# Side-chain replacements in a minibinder against a Staphylococcus aureus TIGR04141 family protein

The target was a sporadically distributed TIGR04141 family protein from Staphylococcus aureus, possibly a single domain of it.

Target sequence: FTLQQNPEEYLMLHKKFIKPINKNFIVKGNGIELADLYNIKNKELFTIKRGINTSLSLYSLEQNIIAINALKYPESYNFEELIEAIPDNSENIFNDIQRSTNFSIVWILPISSIDNMPIKDMVHTSNVINKNFQLTNLGSVLLKNKLVEWSLYLKDQRINPIIYMETPTEDRN

Starting binder, 68 residues: MSLLEEIFAIIRRYREQGEPLSVVMKMPFNPDPDGDVPLDVNVYPKDSPAAQEAEREIERAIEEYAAR

Predicted structure:
Amino acid sequence: FTLQQNPEEYLMLHKKFIKPINKNFIVKGNGIELADLYNIKNKELFTIKRGINTSLSLYSLEQNIIAINALKYPESYNFEELIEAIPDNSENIFNDIQRSTNFSIVWILPISSIDNMPIKDMVHTSNVINKNFQLTNLGSVLLKNKLVEWSLYLKDQRINPIIYMETPTEDRN
Amino acid sequence: MSLLEEIFAIIRRYREQGEPLSVVMKMPFNPDPDGDVPLDVNVYPKDSPAAQEAEREIERAIEEYAAR
Repeated sequence: FTLQQNPEEYLMLHKKFIKPINKNFIVKGNGIELADLYNIKNKELFTIKRGINTSLSLYSLEQNIIAINALKYPESYNFEELIEAIPDNSENIFNDIQRSTNFSIVWILPISSIDNMPIKDMVHTSNVINKNFQLTNLGSVLLKNKLVEWSLYLKDQRINPIIYMETPTEDRN
Repeated sequence: MSLLEEIFAIIRRYREQGEPLSVVMKMPFNPDPDGDVPLDVNVYPKDSPAAQEAEREIERAIEEYAAR
């Protein structure tokens, strides 16, 4: 991810899960994942996906919504794994994460993968960029609807929803 | 050809010439179906003349696409 060129500005949140305090609620899997990265300076959360996969993207956007909501209920959820990702377990940085002002989904699209993508998948990607790129042309009504839901929830929480698309320099990832 | 295909074709051409460019496209999401979605494009490395030239080509492609 090109924006990680200043790694000291970023916290790695990948696989740091939010879990219910009361184990009477059975959560399948490892819990709720908030994001992959957090930029401390910009107060920006990042969910990063390699390629546009409809099912994986739907799941991640739903996880974003659930996690932002869970952050409001410290009496119901355990944030120990998130706090462990923070230098010196700083309560100030944790409070800043709870009050994040930006949340981004990043699709990383290696150039080599594009050579093998069907044209419909490319139309998929391009229709997120402006109003002439109708979201209905993503090839998935479900993904479009989830993006709208995600964006409206985030805006209601005073969080700016942002989309990034990146072609990395090499196919290293 | 879609706009994304045009943008990637531009970057690919520079890479085939030996310029290891990357592009990052950023847009605030706007759910209004009739609203404009601003597209912010940055080509890296920023101090590369090739990147600056590719960025201008991409900006022209975006303007032409938006006029359709």

The site centred on the target strand from Pro161 to Glu166, which paired with the binder's first strand. On one side, the binder's first helix lay against target Ile111 and Ile114; on the other, a binder loop reached target Leu147 and Val148. All structures and outcomes here came from computational prediction, and none from experiment.

## 1. Met25Leu

Met25Leu made predicted binding essentially no different. Like methionine, leucine at this binder strand position packed against target Met165 and kept the backbone hydrogen bond to it. The starting design remained the parent sequence.

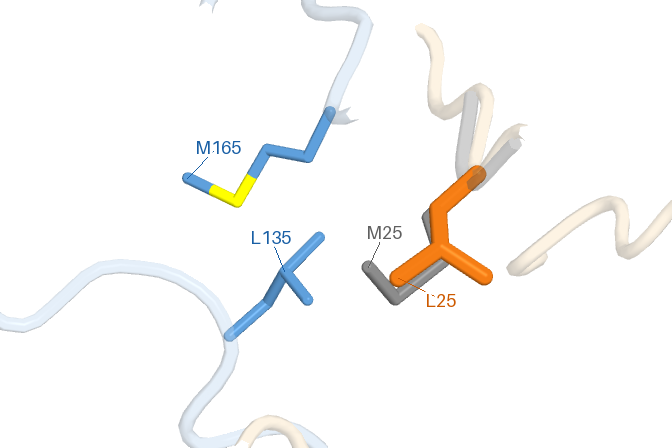
Met25Leu near target Leu135 and Met165, with the old side chain gray, the new one orange and target residues blue. Each close-up shows one of several predicted models, with close polar atoms joined by dashes; the text counts only contacts that most of the models share.

## 2. Ala9Glu/Arg15Gln/Met27Ala/Tyr65Arg

Predicted affinity following Ala9Glu/Arg15Gln/Met27Ala/Tyr65Arg decreased sharply relative to the parent sequence. Binder Ala9 had made no stable contact, but Arg15 had engaged target Ile111, Pro168 and Thr169, Met27 target Ile163, and Tyr65 target Phe133. The candidate could not be placed reliably on the target, and no single replacement could be blamed.

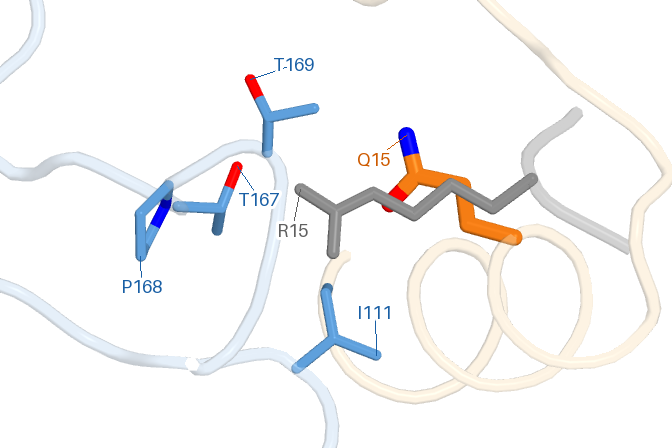
Arg15Gln, laid onto the earlier design's pose, near target Ile111, Pro168 and Thr169.

## 3. Arg15Phe/Ser22Ala

The binder received Arg15Phe/Ser22Ala, and the computed outcome was a decline in binding. Both original residues had contacted target Pro168, Arg15 through a hydrogen bond to its backbone. Phenylalanine cannot donate that bond, a possible cause, although the candidate's pose was too uncertain to tell.

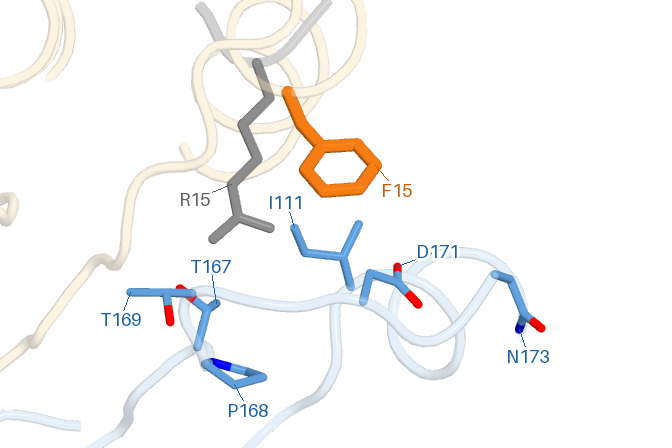
Arg15Phe near target Ile111, Thr167, Pro168 and Thr169.

## 4. Met27Gln

With Met27Gln, the binder's modelled affinity rose greatly. Methionine at this strand position had packed against target Ile163. Glutamine kept the backbone pairing with Ile163, but lay against target Gln134 and Leu135 and hydrogen-bonded to the backbone of target Phe133 and Leu135. The backbone of binder Asp32 and Pro33 also gained bonds to target Gln134.

The amide probably satisfied backbone groups in the target loop that methionine could not. This candidate became the parent sequence.

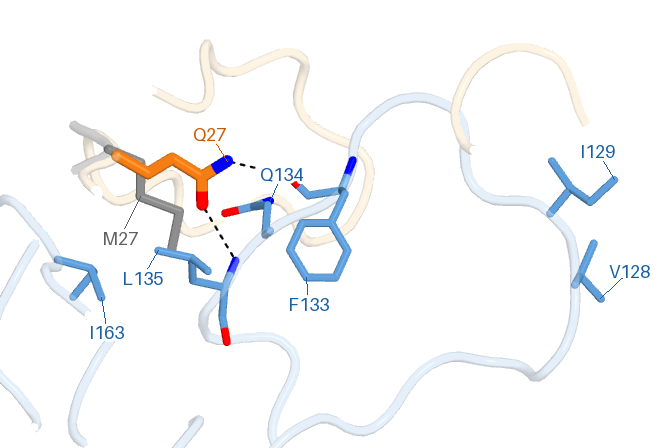
Met27Gln among target Phe133, Gln134, Leu135 and Ile163.

## 5. Phe29Trp

Phe29Trp rendered the binder far less sticky toward the target in the prediction. In the binder loop, phenylalanine had nestled among target Thr136, Leu147, Val148, Ser151, Pro161 and Ile163. Tryptophan retained only Ser151 and Pro161, and binder Pro31 and Pro33 lost contacts too. The larger ring apparently did not fit this mostly hydrophobic pocket.

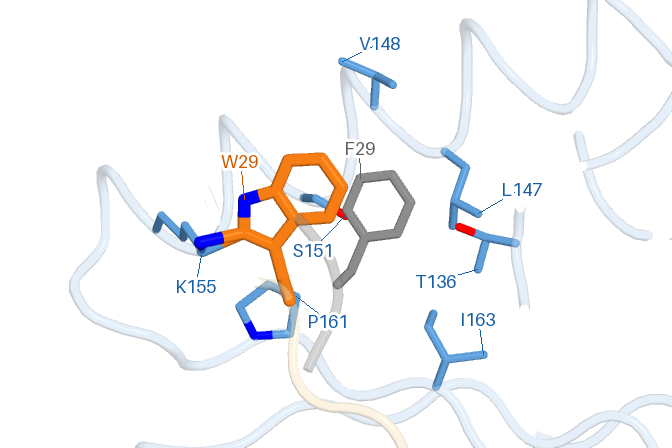
Phe29Trp near target Leu147, Val148, Ser151, Pro161 and Ile163.

## 6. Pro28Glu/Gly35Ala

Pro28Glu/Gly35Ala was expected to improve binding. Binder strand position 28 only grazed target Pro161 and Ile162, with glutamate also brushing Lys155 and Asn160. Loop position 35 remained marginal to target Asn132 and Gln134. Charge attraction to Lys155 or a stiffer loop may have helped, but the contacts did not explain the gain. Both replacements entered the parent sequence.

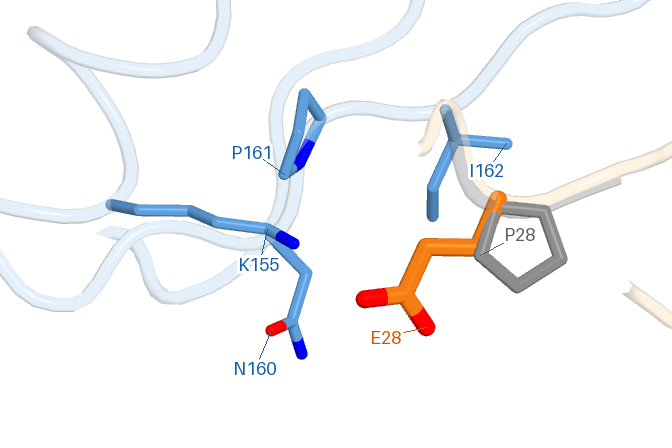
Pro28Glu near target Lys155, Asn160, Pro161 and Ile162.

## 7. Gln27Leu/Pro31Glu

Gln27Leu/Pro31Glu made predicted binding much weaker. Leucine packed against target Ile163, as methionine once had, and lacked the bonds to the Phe133 and Leu135 backbone. Binder loop position 31 exchanged target Val148 for Lys155, and the pose shifted. The result fitted a need for the glutamine amide, although Pro31Glu may have contributed.

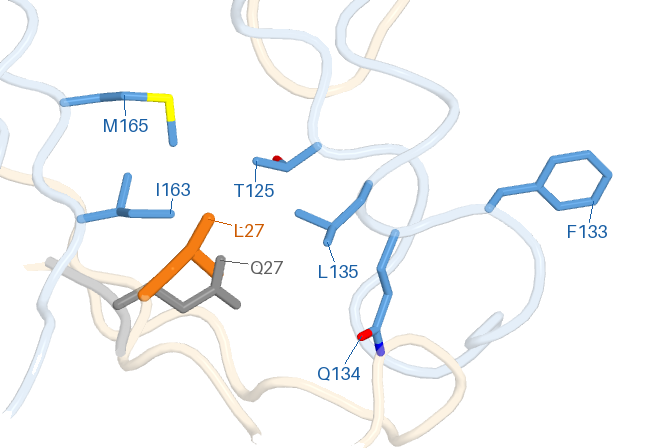
Gln27Leu near target Phe133, Leu135 and Ile163.

## 8. Met25Leu/Asp36Asn

Computed affinity following Met25Leu/Asp36Asn was roughly maintained. Leucine reproduced methionine's contacts with target Leu135 and Met165, while the asparagine in the binder loop sat more closely against target Asn132. The parent sequence was unchanged.

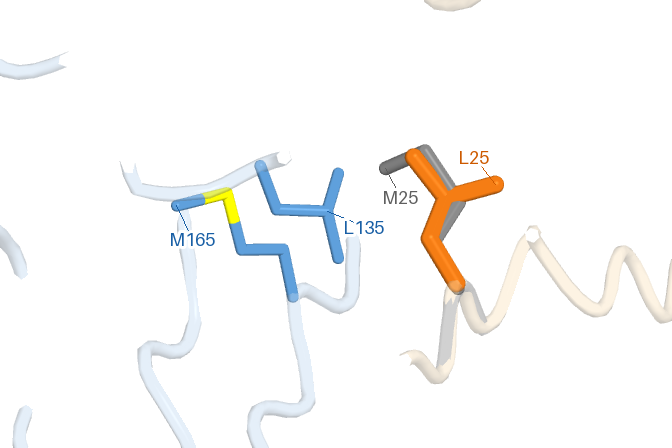
Met25Leu beside target Leu135 and Met165.

## 9. Ser22Val/Pro33Asn

Ser22Val/Pro33Asn was introduced, and the predicted outcome was a steep decline in binding. Binder strand position 22 left target Pro168 and Thr169 for Thr2. In the loop, where proline had made only glancing contact, asparagine formed hydrogen bonds with target Asn130, Gln134 and Lys144. These contacts did not account for the decline; lost proline rigidity was one possibility.

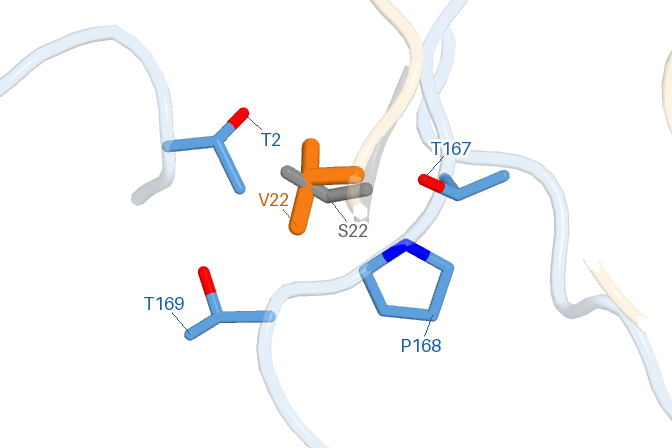
Ser22Val near target Thr2, Pro168 and Thr169.

## 10. Leu39Trp/Tyr44Thr

When the binder was modified by Leu39Trp/Tyr44Thr, its modelled affinity fell. Loop residue Leu39 had rested on target Phe133 and Leu135, whereas tryptophan reached Leu135, Ile163 and Met165. Threonine in the second binder strand lost tyrosine's contacts with target Thr2, Leu3 and Gln5. The binder shifted, and its Gln27 lost the bond to target Phe133. Either added bulk or lost aromatic packing could have been responsible.

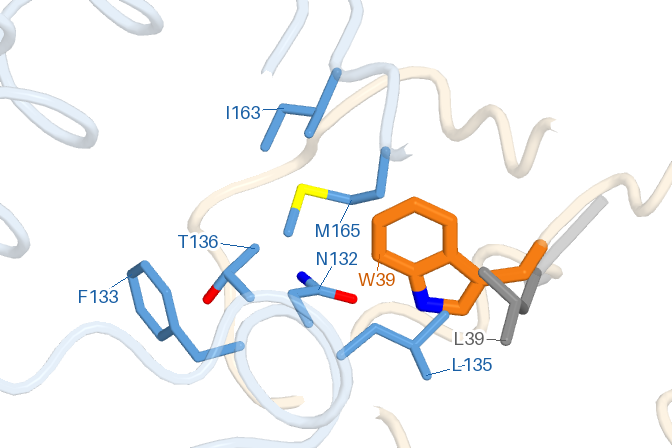
Leu39Trp near target Phe133, Leu135, Ile163 and Met165.

## 11. Tyr65Phe

Tyr65Phe left the binder about as sticky toward the target as before, according to the prediction. The ring, on the second binder helix, still met target Phe133 and added Thr125, suggesting that the hydroxyl was dispensable. The parent sequence kept tyrosine.

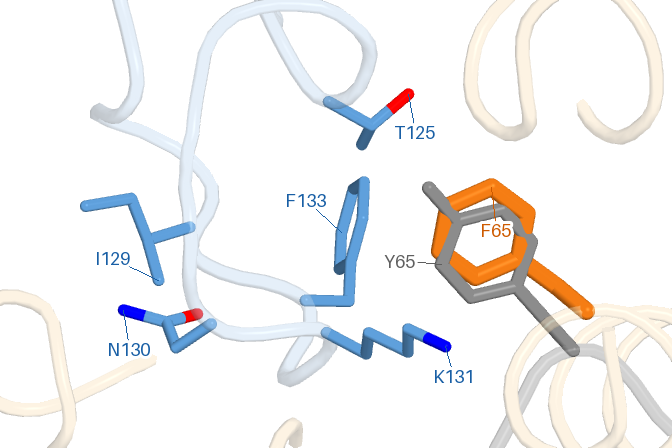
Tyr65Phe near target Thr125 and Phe133.

## 12. Leu4Asp/Lys26Tyr/Tyr65Ile/Arg68Glu

Leu4Asp/Lys26Tyr/Tyr65Ile/Arg68Glu was expected to weaken binding substantially. Leu4, in the first binder helix, had packed against target Phe133, but aspartate merely skimmed Val123. Binder positions 26 and 65 kept their partners, position 68 lost a faint contact with target Lys131, and binder Val24 and Tyr44 left target Thr2. A charge facing hydrophobic surface was a plausible cause, though it was not tested alone.

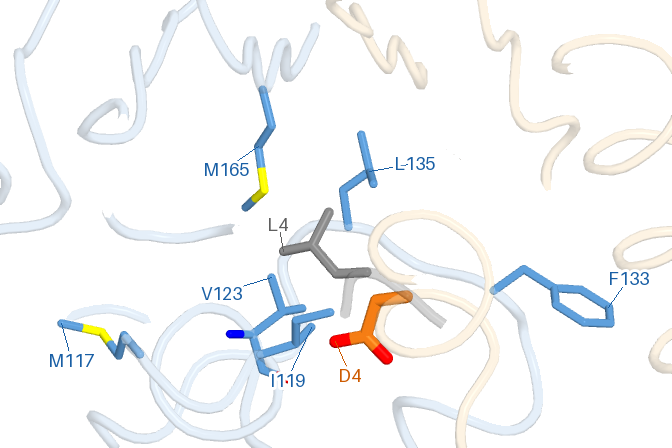
Leu4Asp near target Ile119, Val123, Phe133 and Met165.

## 13. Gln27Ser/Asn30Asp

Gln27Ser/Asn30Asp made predicted binding weaker. Serine still touched target Leu135 but lost both bonds to the target loop backbone, presumably being too short. Binder loop position 30, previously peripheral, gained a salt bridge to target Lys155 and a backbone bond to Gln134, which apparently did not compensate.

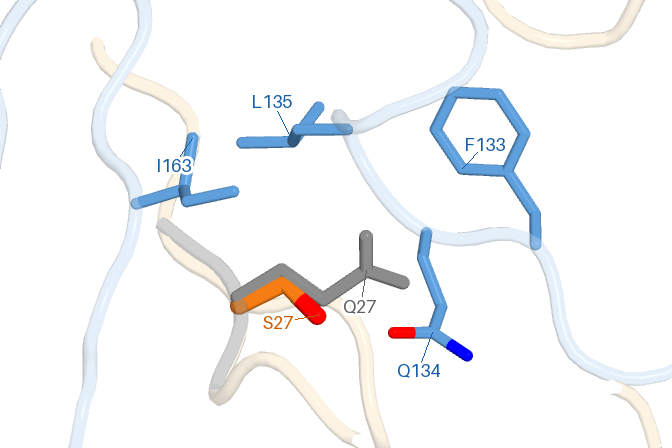
Gln27Ser near target Phe133, Gln134, Leu135 and Ile163.

## 14. Val24Thr/Met25Leu/Lys26Arg/Asp36Asn

Predicted affinity following Val24Thr/Met25Leu/Lys26Arg/Asp36Asn increased. On the binder strand, threonine gave up target Thr2 but added a hydrogen bond to Glu166, and arginine added one to target Tyr164. Both retained their packing on the target strand. Leucine kept target Leu135 and the backbone bond to Met165, while asparagine only brushed target Asn132.

Because Met25Leu/Asp36Asn had been neutral, the gain probably involved one or both new hydrogen bonds. All four replacements joined the parent sequence.

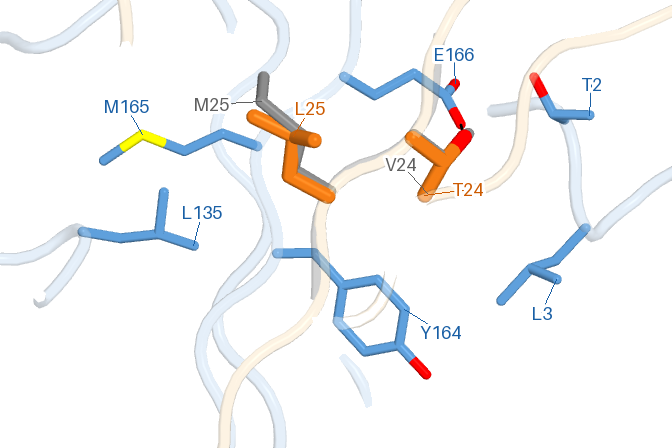
Val24Thr and Met25Leu near target Leu135, Tyr164, Met165 and Glu166.

## 15. Leu4Gly/Leu25Arg/Arg26Glu/Asn30His

The binder was given Leu4Gly/Leu25Arg/Arg26Glu/Asn30His, and the computed outcome was a large decline in binding, with no dependable pose. Binder Leu4 had packed against target Ile119 and Met165, Leu25 against Leu135, and Arg26 against Ile162 and Tyr164; Asn30 had been peripheral. Removing one hydrophobic side chain, charging another and reversing a charge could each have contributed.

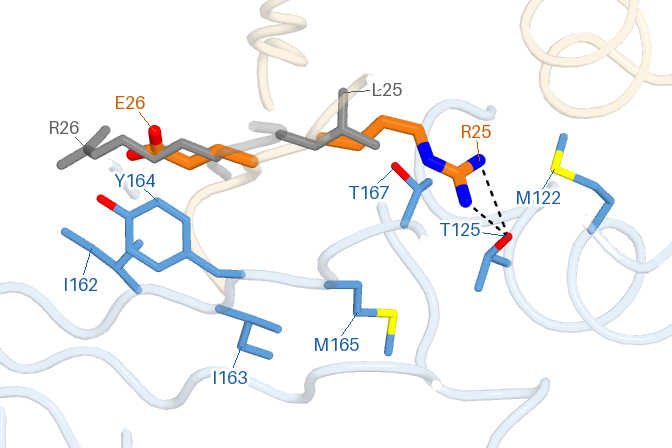
Leu25Arg and Arg26Glu near target Ile162, Ile163, Tyr164 and Met165.

## The best design and the target's preferences

Candidate 14 was best overall, with a confidently modelled interface and far stronger predicted binding than the start. It carried Val24Thr/Met25Leu/Lys26Arg/Met27Gln/Pro28Glu/Gly35Ala/Asp36Asn.

Final sequence: MSLLEEIFAIIRRYREQGEPLSVTLRQEFNPDPDANVPLDVNVYPKDSPAAQEAEREIERAIEEYAAR

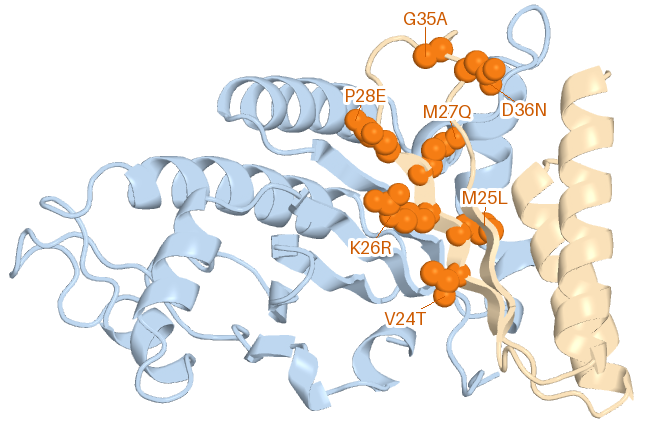
The final complex, with the target pale blue, the binder pale orange and side chains differing from the start as orange spheres.

The predictions favored a binder strand paired with the target strand, with glutamine at binder position 27 bonding to the target's Phe133 and Leu135 backbone, and phenylalanine at 29 filling the adjacent pocket. Single replacements supported both choices. Binder position 25 accepted methionine or leucine, and 65 accepted tyrosine or phenylalanine.

On evidence from combined replacements, the predictions also favored threonine at binder position 24 and arginine at 26, facing target Glu166 and Tyr164, and the Glu28/Ala35 pair. They supported keeping binder Leu4, Arg15, Leu39, Tyr44 and the loop prolines at 31 and 33. They disfavored tryptophan at 29 and, less certainly, hydrophobic or short side chains at 27 and charges at 4 or 25.